# Mutations in a minibinder designed against ribosomal protein bS20

The target is small ribosomal subunit protein bS20.

Target sequence: MANHKSALKAARQSVLKRQRNRAARTRMRGQIKKLRQAVASGDNKLAVELLAPTISLLDRSAQSGTIHRNTAGRTKSRLTRHVNNMAAPTTSA

Starting binder sequence: SEEERKRKIREIRKRLMKLRNAPEEVIALAIVEALAEVGLPPDYSSPKKKEIYDQAINMMLNVVEMGEDPEDTDASIADVLEYVRENL

In silico complex, binder last:
């Protein structure tokens, strides 16, 4: 029975998973913060430049299980709307 | 009831958002308590259950990091609870 070898592998994998989760959280927070700050400051050019990378990160985060897919969808929609509302307030004819 | 569930989720959001600047360990413990309060106490009796709850806690930590709009945050909390229920 290989319980000792299996336990050591599980323990090492648990540490690596926690490190990866924390790194992913930091990356996601940083990217979203940059976009939110660009929107809040009215820097439309930067906000537009940051939108695609932020959407891509949210999509990858959902695919990897870092966030729920619905969480990613809602966040992408809201950030996109905030950026669009800066650049060109919609005038419907 | 659905209204009681929504009320509990709003209470969880408010509690966790007050802690968003706390050490991650403090937030994680509050998440464990919140899960227990809604009938999903973390259960590490098997490797599968441990992974489900570890993943749920990680998702919830990320909800706290991303939290901006209260309704979106409540929806995200509900999503994580559903994830646990669906995978148990």
């Amino acid at each position: 029975m290989a319980n000792h070898k299996s336990a050591l592998k599980a323990a090492r994998q648990s540490v690596l998973k926690r490190q990866r989760n924390r790194a992913a959280r930091t990356r996601m927070r940083g990217q979203i913060k940059k976009l939110r700050q660009a929107v809040a400051s009215g820097d439309n050019k930067l906000a537009v430049e940051l939108l695609a990378p932020t959407i891509s990160l949210l999509d990858r985060s959902a695919q990897s299980g870092t966030i729920h897919r619905n969480t990613a969808g809602r966040t992408k929609s809201r950030l996109t709307r905030h950026v669009n509302n800066m650049a060109a307030p919609t005038t419907s004819a | 009831s659905e209204e009681e569930r929504k009320r509990k989720i709003r209470e969880i959001r408010k509690r966790l958002m007050k802690l968003r600047n706390a050490p991650e360990e403090v937030i994680a413990l509050a998440i464990v308590e919140a899960l227990a309060e809604v009938g999903l106490p973390p259960d590490y009796s098997s490797p599968k259950k441990k992974e489900i709850y570890d993943q749920a806690i990680n998702m919830m930590l990320n909800v706290v990091e991303m939290g901006e709009d209260p309704e979106d945050t409540d929806a995200s909390i509900a999503d994580v609870l559903e994830y646990v229920r669906e995978n148990l």

All structures and binding effects described here come from computation, not from measurement.

## Round 1: E65I

E65I comes out level with the parent, here the starting design, in the prediction and is not kept. Glu65, in the binder's third helix, forms a salt bridge with target Arg29 and lies against target Arg25. Isoleucine gives up the bridge but touches both arginines, so nonpolar contact with their long side chains may offset the loss.

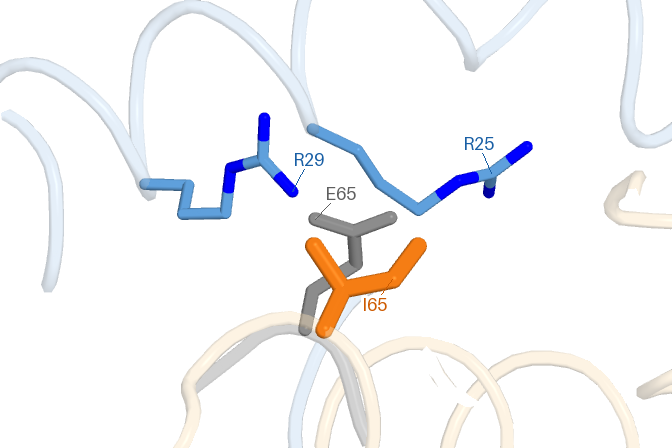
E65I beside target Arg25 and Arg29, with the old binder overlaid on the new pose, the old side chain gray, the new one orange and target residues blue. Here and below, any dashes link polar atoms that lie close in one sampled model; the description keeps to bonds found in a majority of the models.

## Round 2: D72L

D72L falls far behind in the prediction and is dropped. Asp72, in the binder's fourth helix, pairs with target Arg78. Leucine still reaches that arginine but cannot balance its charge, which probably accounts for much of the decline. Binder Asn58 also loses its contacts with target Asn21 and Arg25.

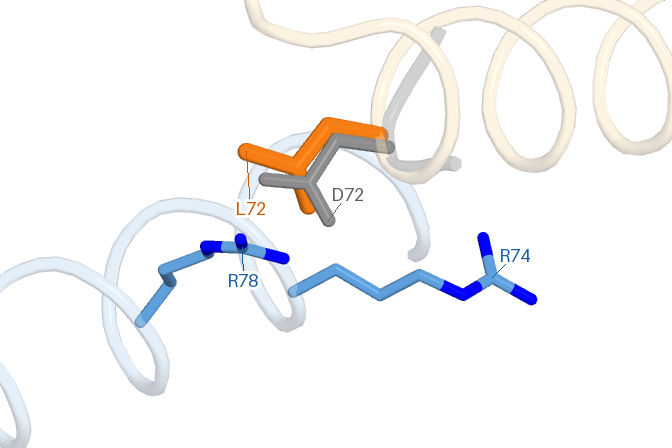
D72L near target Arg74 and Arg78, with the old binder overlaid on the new pose.

## Round 3: E51K + E68D

With E51K + E68D, the design is less likely to bind, by the model, and the parent stays. In the binder's third helix, Glu51 bridges to target Lys17, whereas Lys51 finds no lasting partner. In the following loop, the shorter Asp68 touches target Arg36 without the salt bridge that Glu68 makes. Either lost charge pair could be responsible.

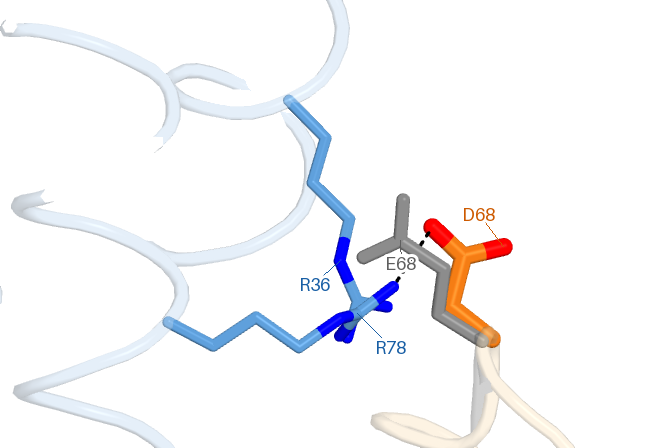
E68D near target Arg36 and Arg78, with the old binder overlaid on the new pose.

## Round 4: N62V + S76N

N62V + S76N comes out ahead in the prediction and becomes the parent. Val62, in the binder's third helix, gives up asparagine's hydrogen bonds to target Arg25 and the Thr66 backbone, but still nestles against target Arg25, Met28 and Ile67. A nonpolar side chain plausibly suits this largely hydrophobic patch.

In the fourth helix, binder Asn76 keeps serine's hydrogen bond to target Arg74 and touches target Thr71, though without bonding to it in this structure. Binder Glu65 gains a salt bridge to target Arg25. Neither mutation can be credited alone.

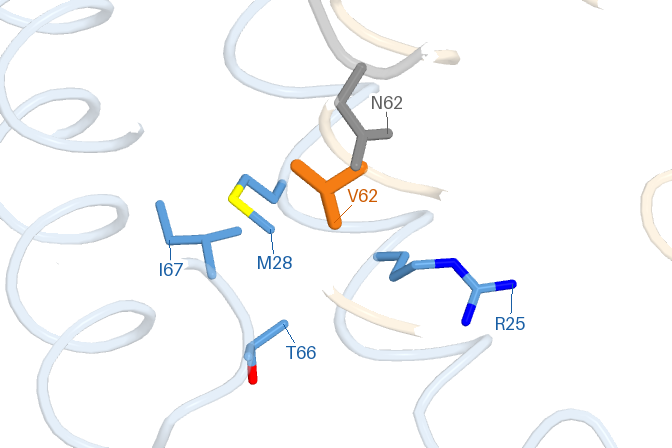
N62V among target Arg25, Met28, Thr66 and Ile67.

## Round 5: D74E + N76A

The prediction puts D74E + N76A behind the parent, and the pair is discarded. Binder position 74, in the fourth helix, has no consistent contact with either acid. Ala76 still touches target Thr71 but cannot hydrogen-bond to target Arg74, and binder Asp79 trades its bond to target Asn70 for one to Thr71. The missing polar group at 76 is the likelier cause, though it is not tested separately.

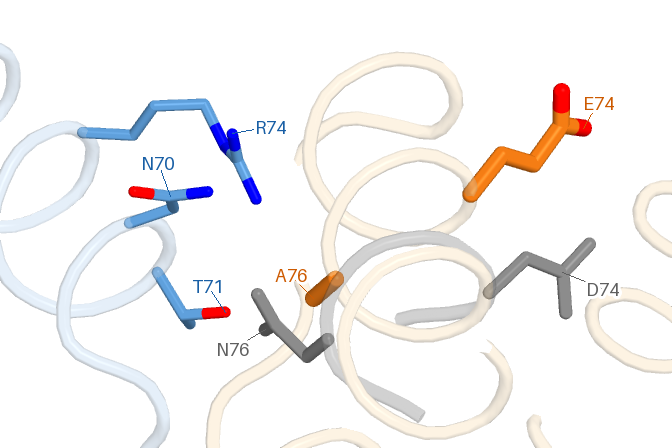
N76A and D74E near target Asn70, Thr71 and Arg74.

## Round 6: A28E

By the model, A28E is more likely to bind, and it is carried forward. Ala28, in the binder's second helix, only grazes target Val15, and the glutamate holds no persistent contact, so the contacts do not explain the gain. Longer-range attraction to this strongly basic target is one possibility.

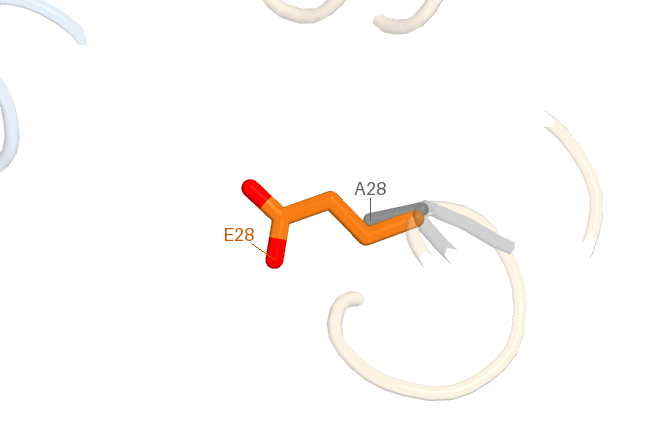
A28E with the old binder overlaid on the new pose and no target residue close enough to be drawn.

## Round 7: L61I

L61I leaves the prediction essentially unchanged and is not adopted. Leucine and isoleucine at this third-helix position both rest against target Arg25, which appears to accept either branching pattern.

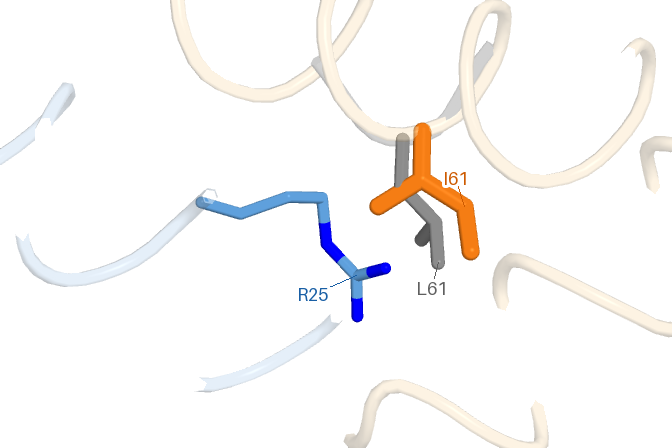
L61I beside target Arg25.

## Round 8: E24L + E65L

E24L + E65L comes out far behind in the prediction and is rejected. Glu24, in the binder's second helix, bridges to target Arg22 and Arg25, and binder Glu65 also bridges to Arg25. The leucines make only nonpolar contacts, Leu24 with target Arg25 and Arg29, and Leu65 with target Arg29 and Ile32, while the binder changes position. Since E65I was tolerated earlier, the loss of Glu24, or of both acids together, is the more plausible cause.

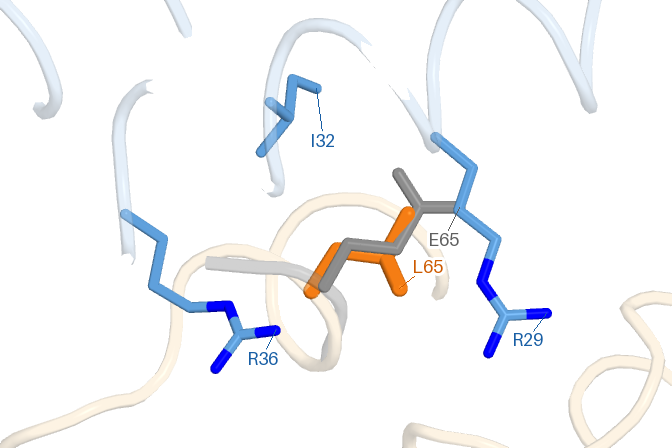
E65L near target Arg29, Ile32 and Arg36, with the old binder overlaid on the new pose.

## Round 9: M66K

M66K makes the binder much less likely to bind, by the model, so methionine stays. At the end of the binder's third helix, Met66 fits against target Ile32, Ile67 and Thr75. Lysine keeps the Thr75 contact and a backbone hydrogen bond to target Arg36, but loses both isoleucines and brings a positive charge close to Arg36. Lost hydrophobic contact and repulsion probably both contribute.

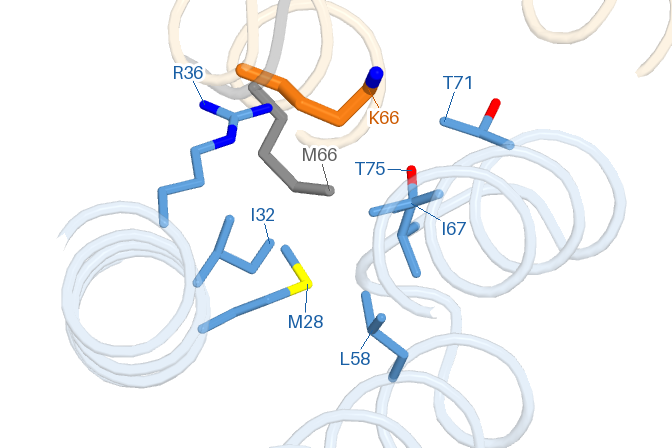
M66K among target Met28, Ile32, Arg36, Ile67 and Thr75.

## Round 10: N76T

N76T trails the parent in the prediction and is set aside. In this comparison binder Asn76 hydrogen-bonds to both target Thr71 and Arg74, while threonine bonds only to Arg74. The binder also settles differently, and its Met66 exchanges target Ile67 for Met28 and Arg29. The shorter, branched side chain may fit this polar site less well.

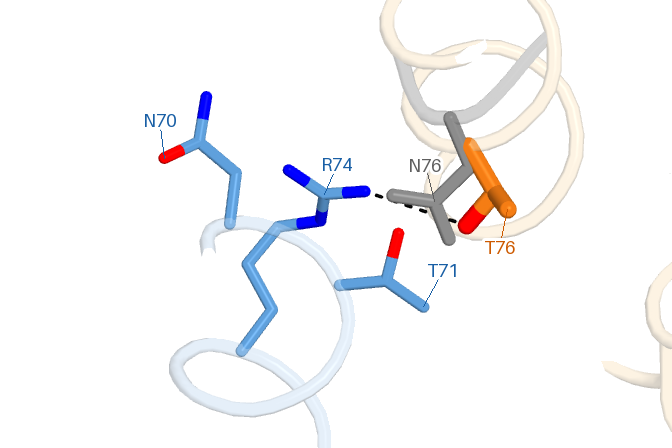
N76T near target Asn70, Thr71 and Arg74.

## Round 11: D79M

Binding is far less likely with D79M, by the model, and the parent is retained. Asp79, in the binder's fourth helix, touches target His68, hydrogen-bonds to target Asn70 and bridges to target Arg74. Methionine lies against the last two but makes neither polar interaction. The binder moves on the target, suggesting that the aspartate helps hold it in register.

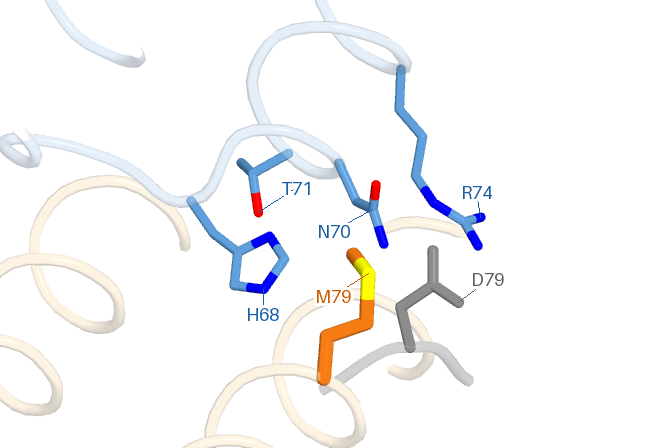
D79M near target His68, Asn70, Thr71 and Arg74.

## Round 12: M59G

M59G comes out about even in the prediction and is not kept. Met59, in the binder's third helix, leans on target His68, while glycine only skims target Ile67 and Thr71. The binder repositions, with its Glu24 bridging to target Arg29 in place of Arg22 and its Glu28 reaching target Arg25. Either methionine contributes little or the new contacts compensate.

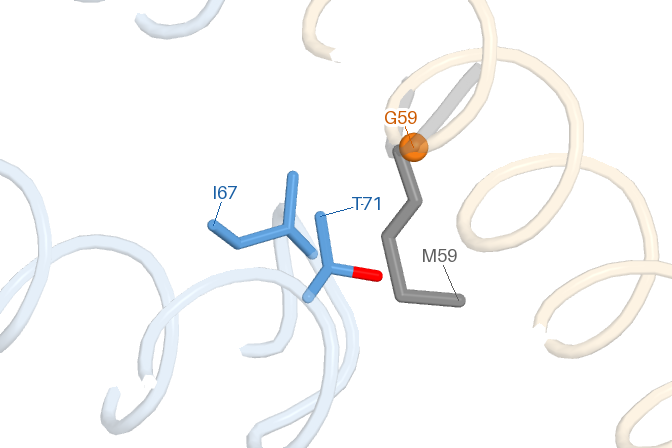
M59G near target Ile67 and Thr71, with the old binder overlaid on the new pose.

## Round 13: E24Q + D79Q

The prediction places E24Q + D79Q far behind, and neither mutation is kept. Binder Gln24 touches target Arg22 and hydrogen-bonds to Arg25, but both salt bridges disappear. Binder Gln79 has only faint contact with target His68, Asn70 and Arg74, and the binding geometry changes. Neutral amides seem to be poor substitutes for these acids, although the cost cannot be divided between them.

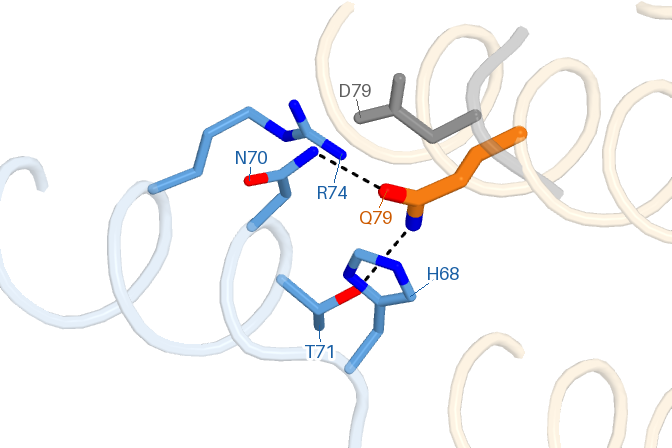
D79Q near target His68, Asn70, Thr71 and Arg74.

## Round 14: E65K

E65K is less likely to bind than the parent, by the model, and is dropped. Binder Lys65 loses the salt bridge to target Arg25 and scarcely reaches target Arg29, while binder Met66 slips off target Ile32 and Ile67. Given the neutral result for isoleucine on the starting design, positive charge beside these arginines may matter more than the absence of the acid.

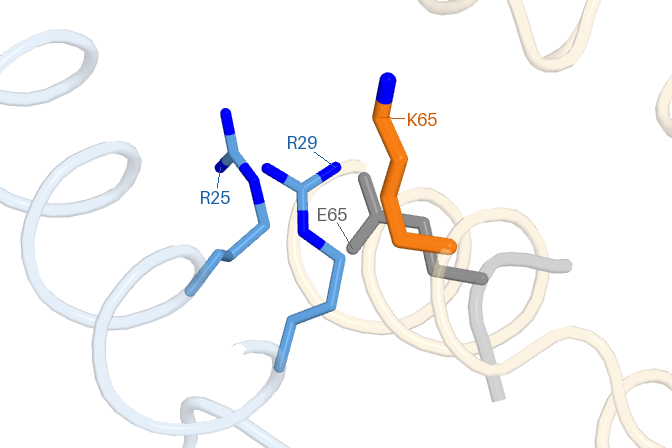
E65K beside target Arg25 and Arg29.

## Round 15: E24Q + D54S

E24Q + D54S lands far behind in the prediction, leaving the parent in place. The binder rearranges so that its Gln24 hydrogen-bonds to target His82, away from the Arg22 and Arg25 that glutamate engages. Binder position 54, in the third helix, has no regular partner before or after. This again points to Glu24, though D54S also removes a negative charge.

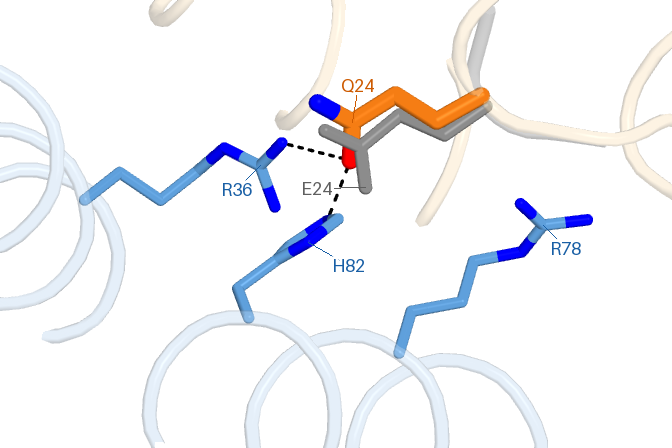
E24Q near target Arg36, Arg78 and His82, with the old binder overlaid on the new pose.

## Round 16: M59W + E68D

With M59W + E68D, the design comes out ahead in the prediction and becomes the parent. Binder Trp59 keeps methionine's contact with target His68, adds target Ile67 and hydrogen-bonds to the backbone of target Gly65. Its broad ring and NH group appear well matched to this target loop.

Binder Asp68 retains the salt bridge to target Arg36 this time but loses a hydrogen bond to target His82. Binder Met66 moves from target Ile67 and Thr75 to Met28. The new contacts suggest that tryptophan drives the gain, but it is not tested alone.

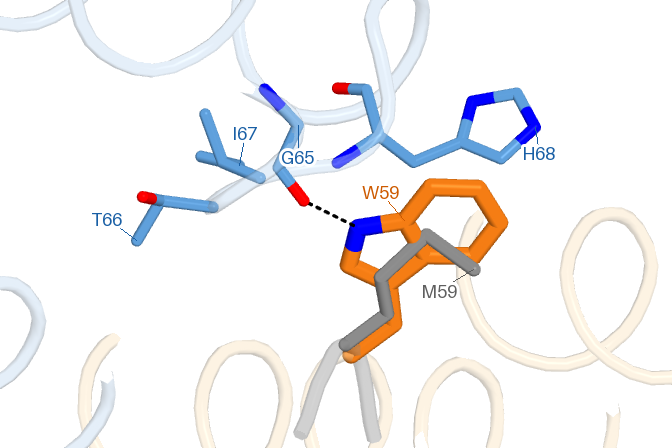
M59W beside target Gly65, Thr66, Ile67 and His68.

## Round 17: A75W + N76M

By the model, A75W + N76M is much less likely to bind, and it is discarded. In the binder's fourth helix, Trp75 touches target Arg74 just as alanine does, gaining no new partner. Binder Met76 contacts target Thr71 and Arg74 but loses the hydrogen bonds to both. Those losses, crowding from the larger side chains, or both could explain the drop.

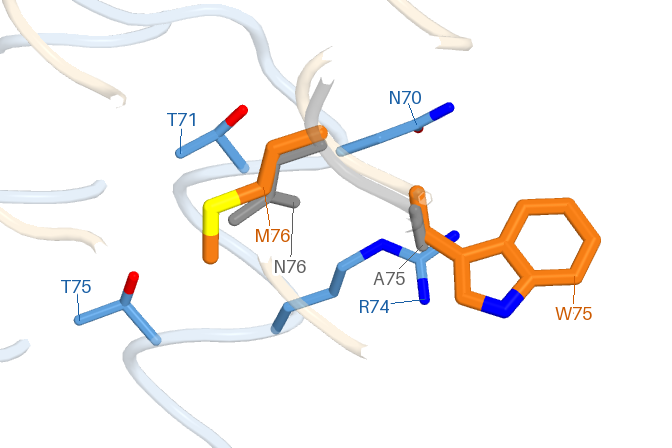
N76M and A75W near target Asn70, Thr71, Arg74 and Thr75.

## What the predictions favor

The best design is the one from round 16, carrying A28E + M59W + N62V + E68D + S76N. It comes out far ahead of the starting design in the prediction, with a confidently modelled interface.

Final binder sequence: SEEERKRKIREIRKRLMKLRNAPEEVIELAIVEALAEVGLPPDYSSPKKKEIYDQAINWMLVVVEMGDDPEDTDANIADVLEYVRENL

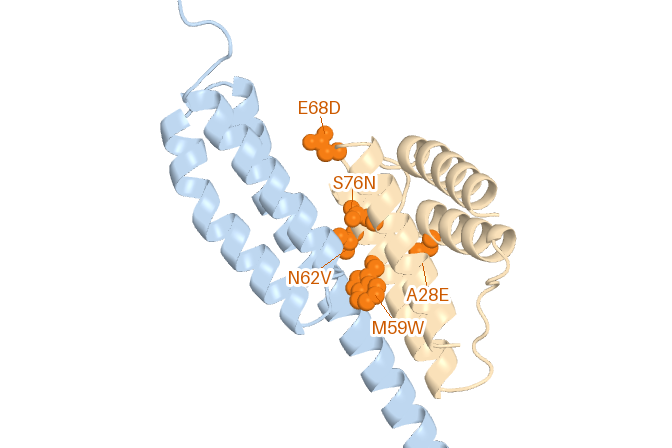
The final complex, with the target pale blue, the binder pale orange and side chains that differ from the start as orange spheres.

The predictions favor acidic binder residues facing the target's arginines. Asp72 at target Arg78 and Asp79 at target Arg74 have the clearest support, since a nonpolar replacement of either causes a large predicted loss. Binder Glu24, at target Arg22 and Arg25, also appears important, although it is only changed in pairs. In the final model, binder Glu28, Glu65, Asp68 and Asp69 add bridges to target Arg18, Arg25, Arg36 and Arg78, respectively.

At the center, the model favors nonpolar side chains against target Met28, Ile32 and Ile67, supplied by binder Met66, Val62 and Trp59, with the tryptophan also bonding to the target's loop backbone. Val62 and Trp59 each arrive with a second mutation, so their individual worth is uncertain. Binder position 61 accepts leucine or isoleucine, and position 76 appears to need a polar group such as asparagine's that can bond to target Thr71 and Arg74.

The predictions disfavor lysine at binder positions 65 and 66, loss of the acids at 24, 72 and 79, threonine at 76, and bulky nonpolar residues placed together at 75 and 76.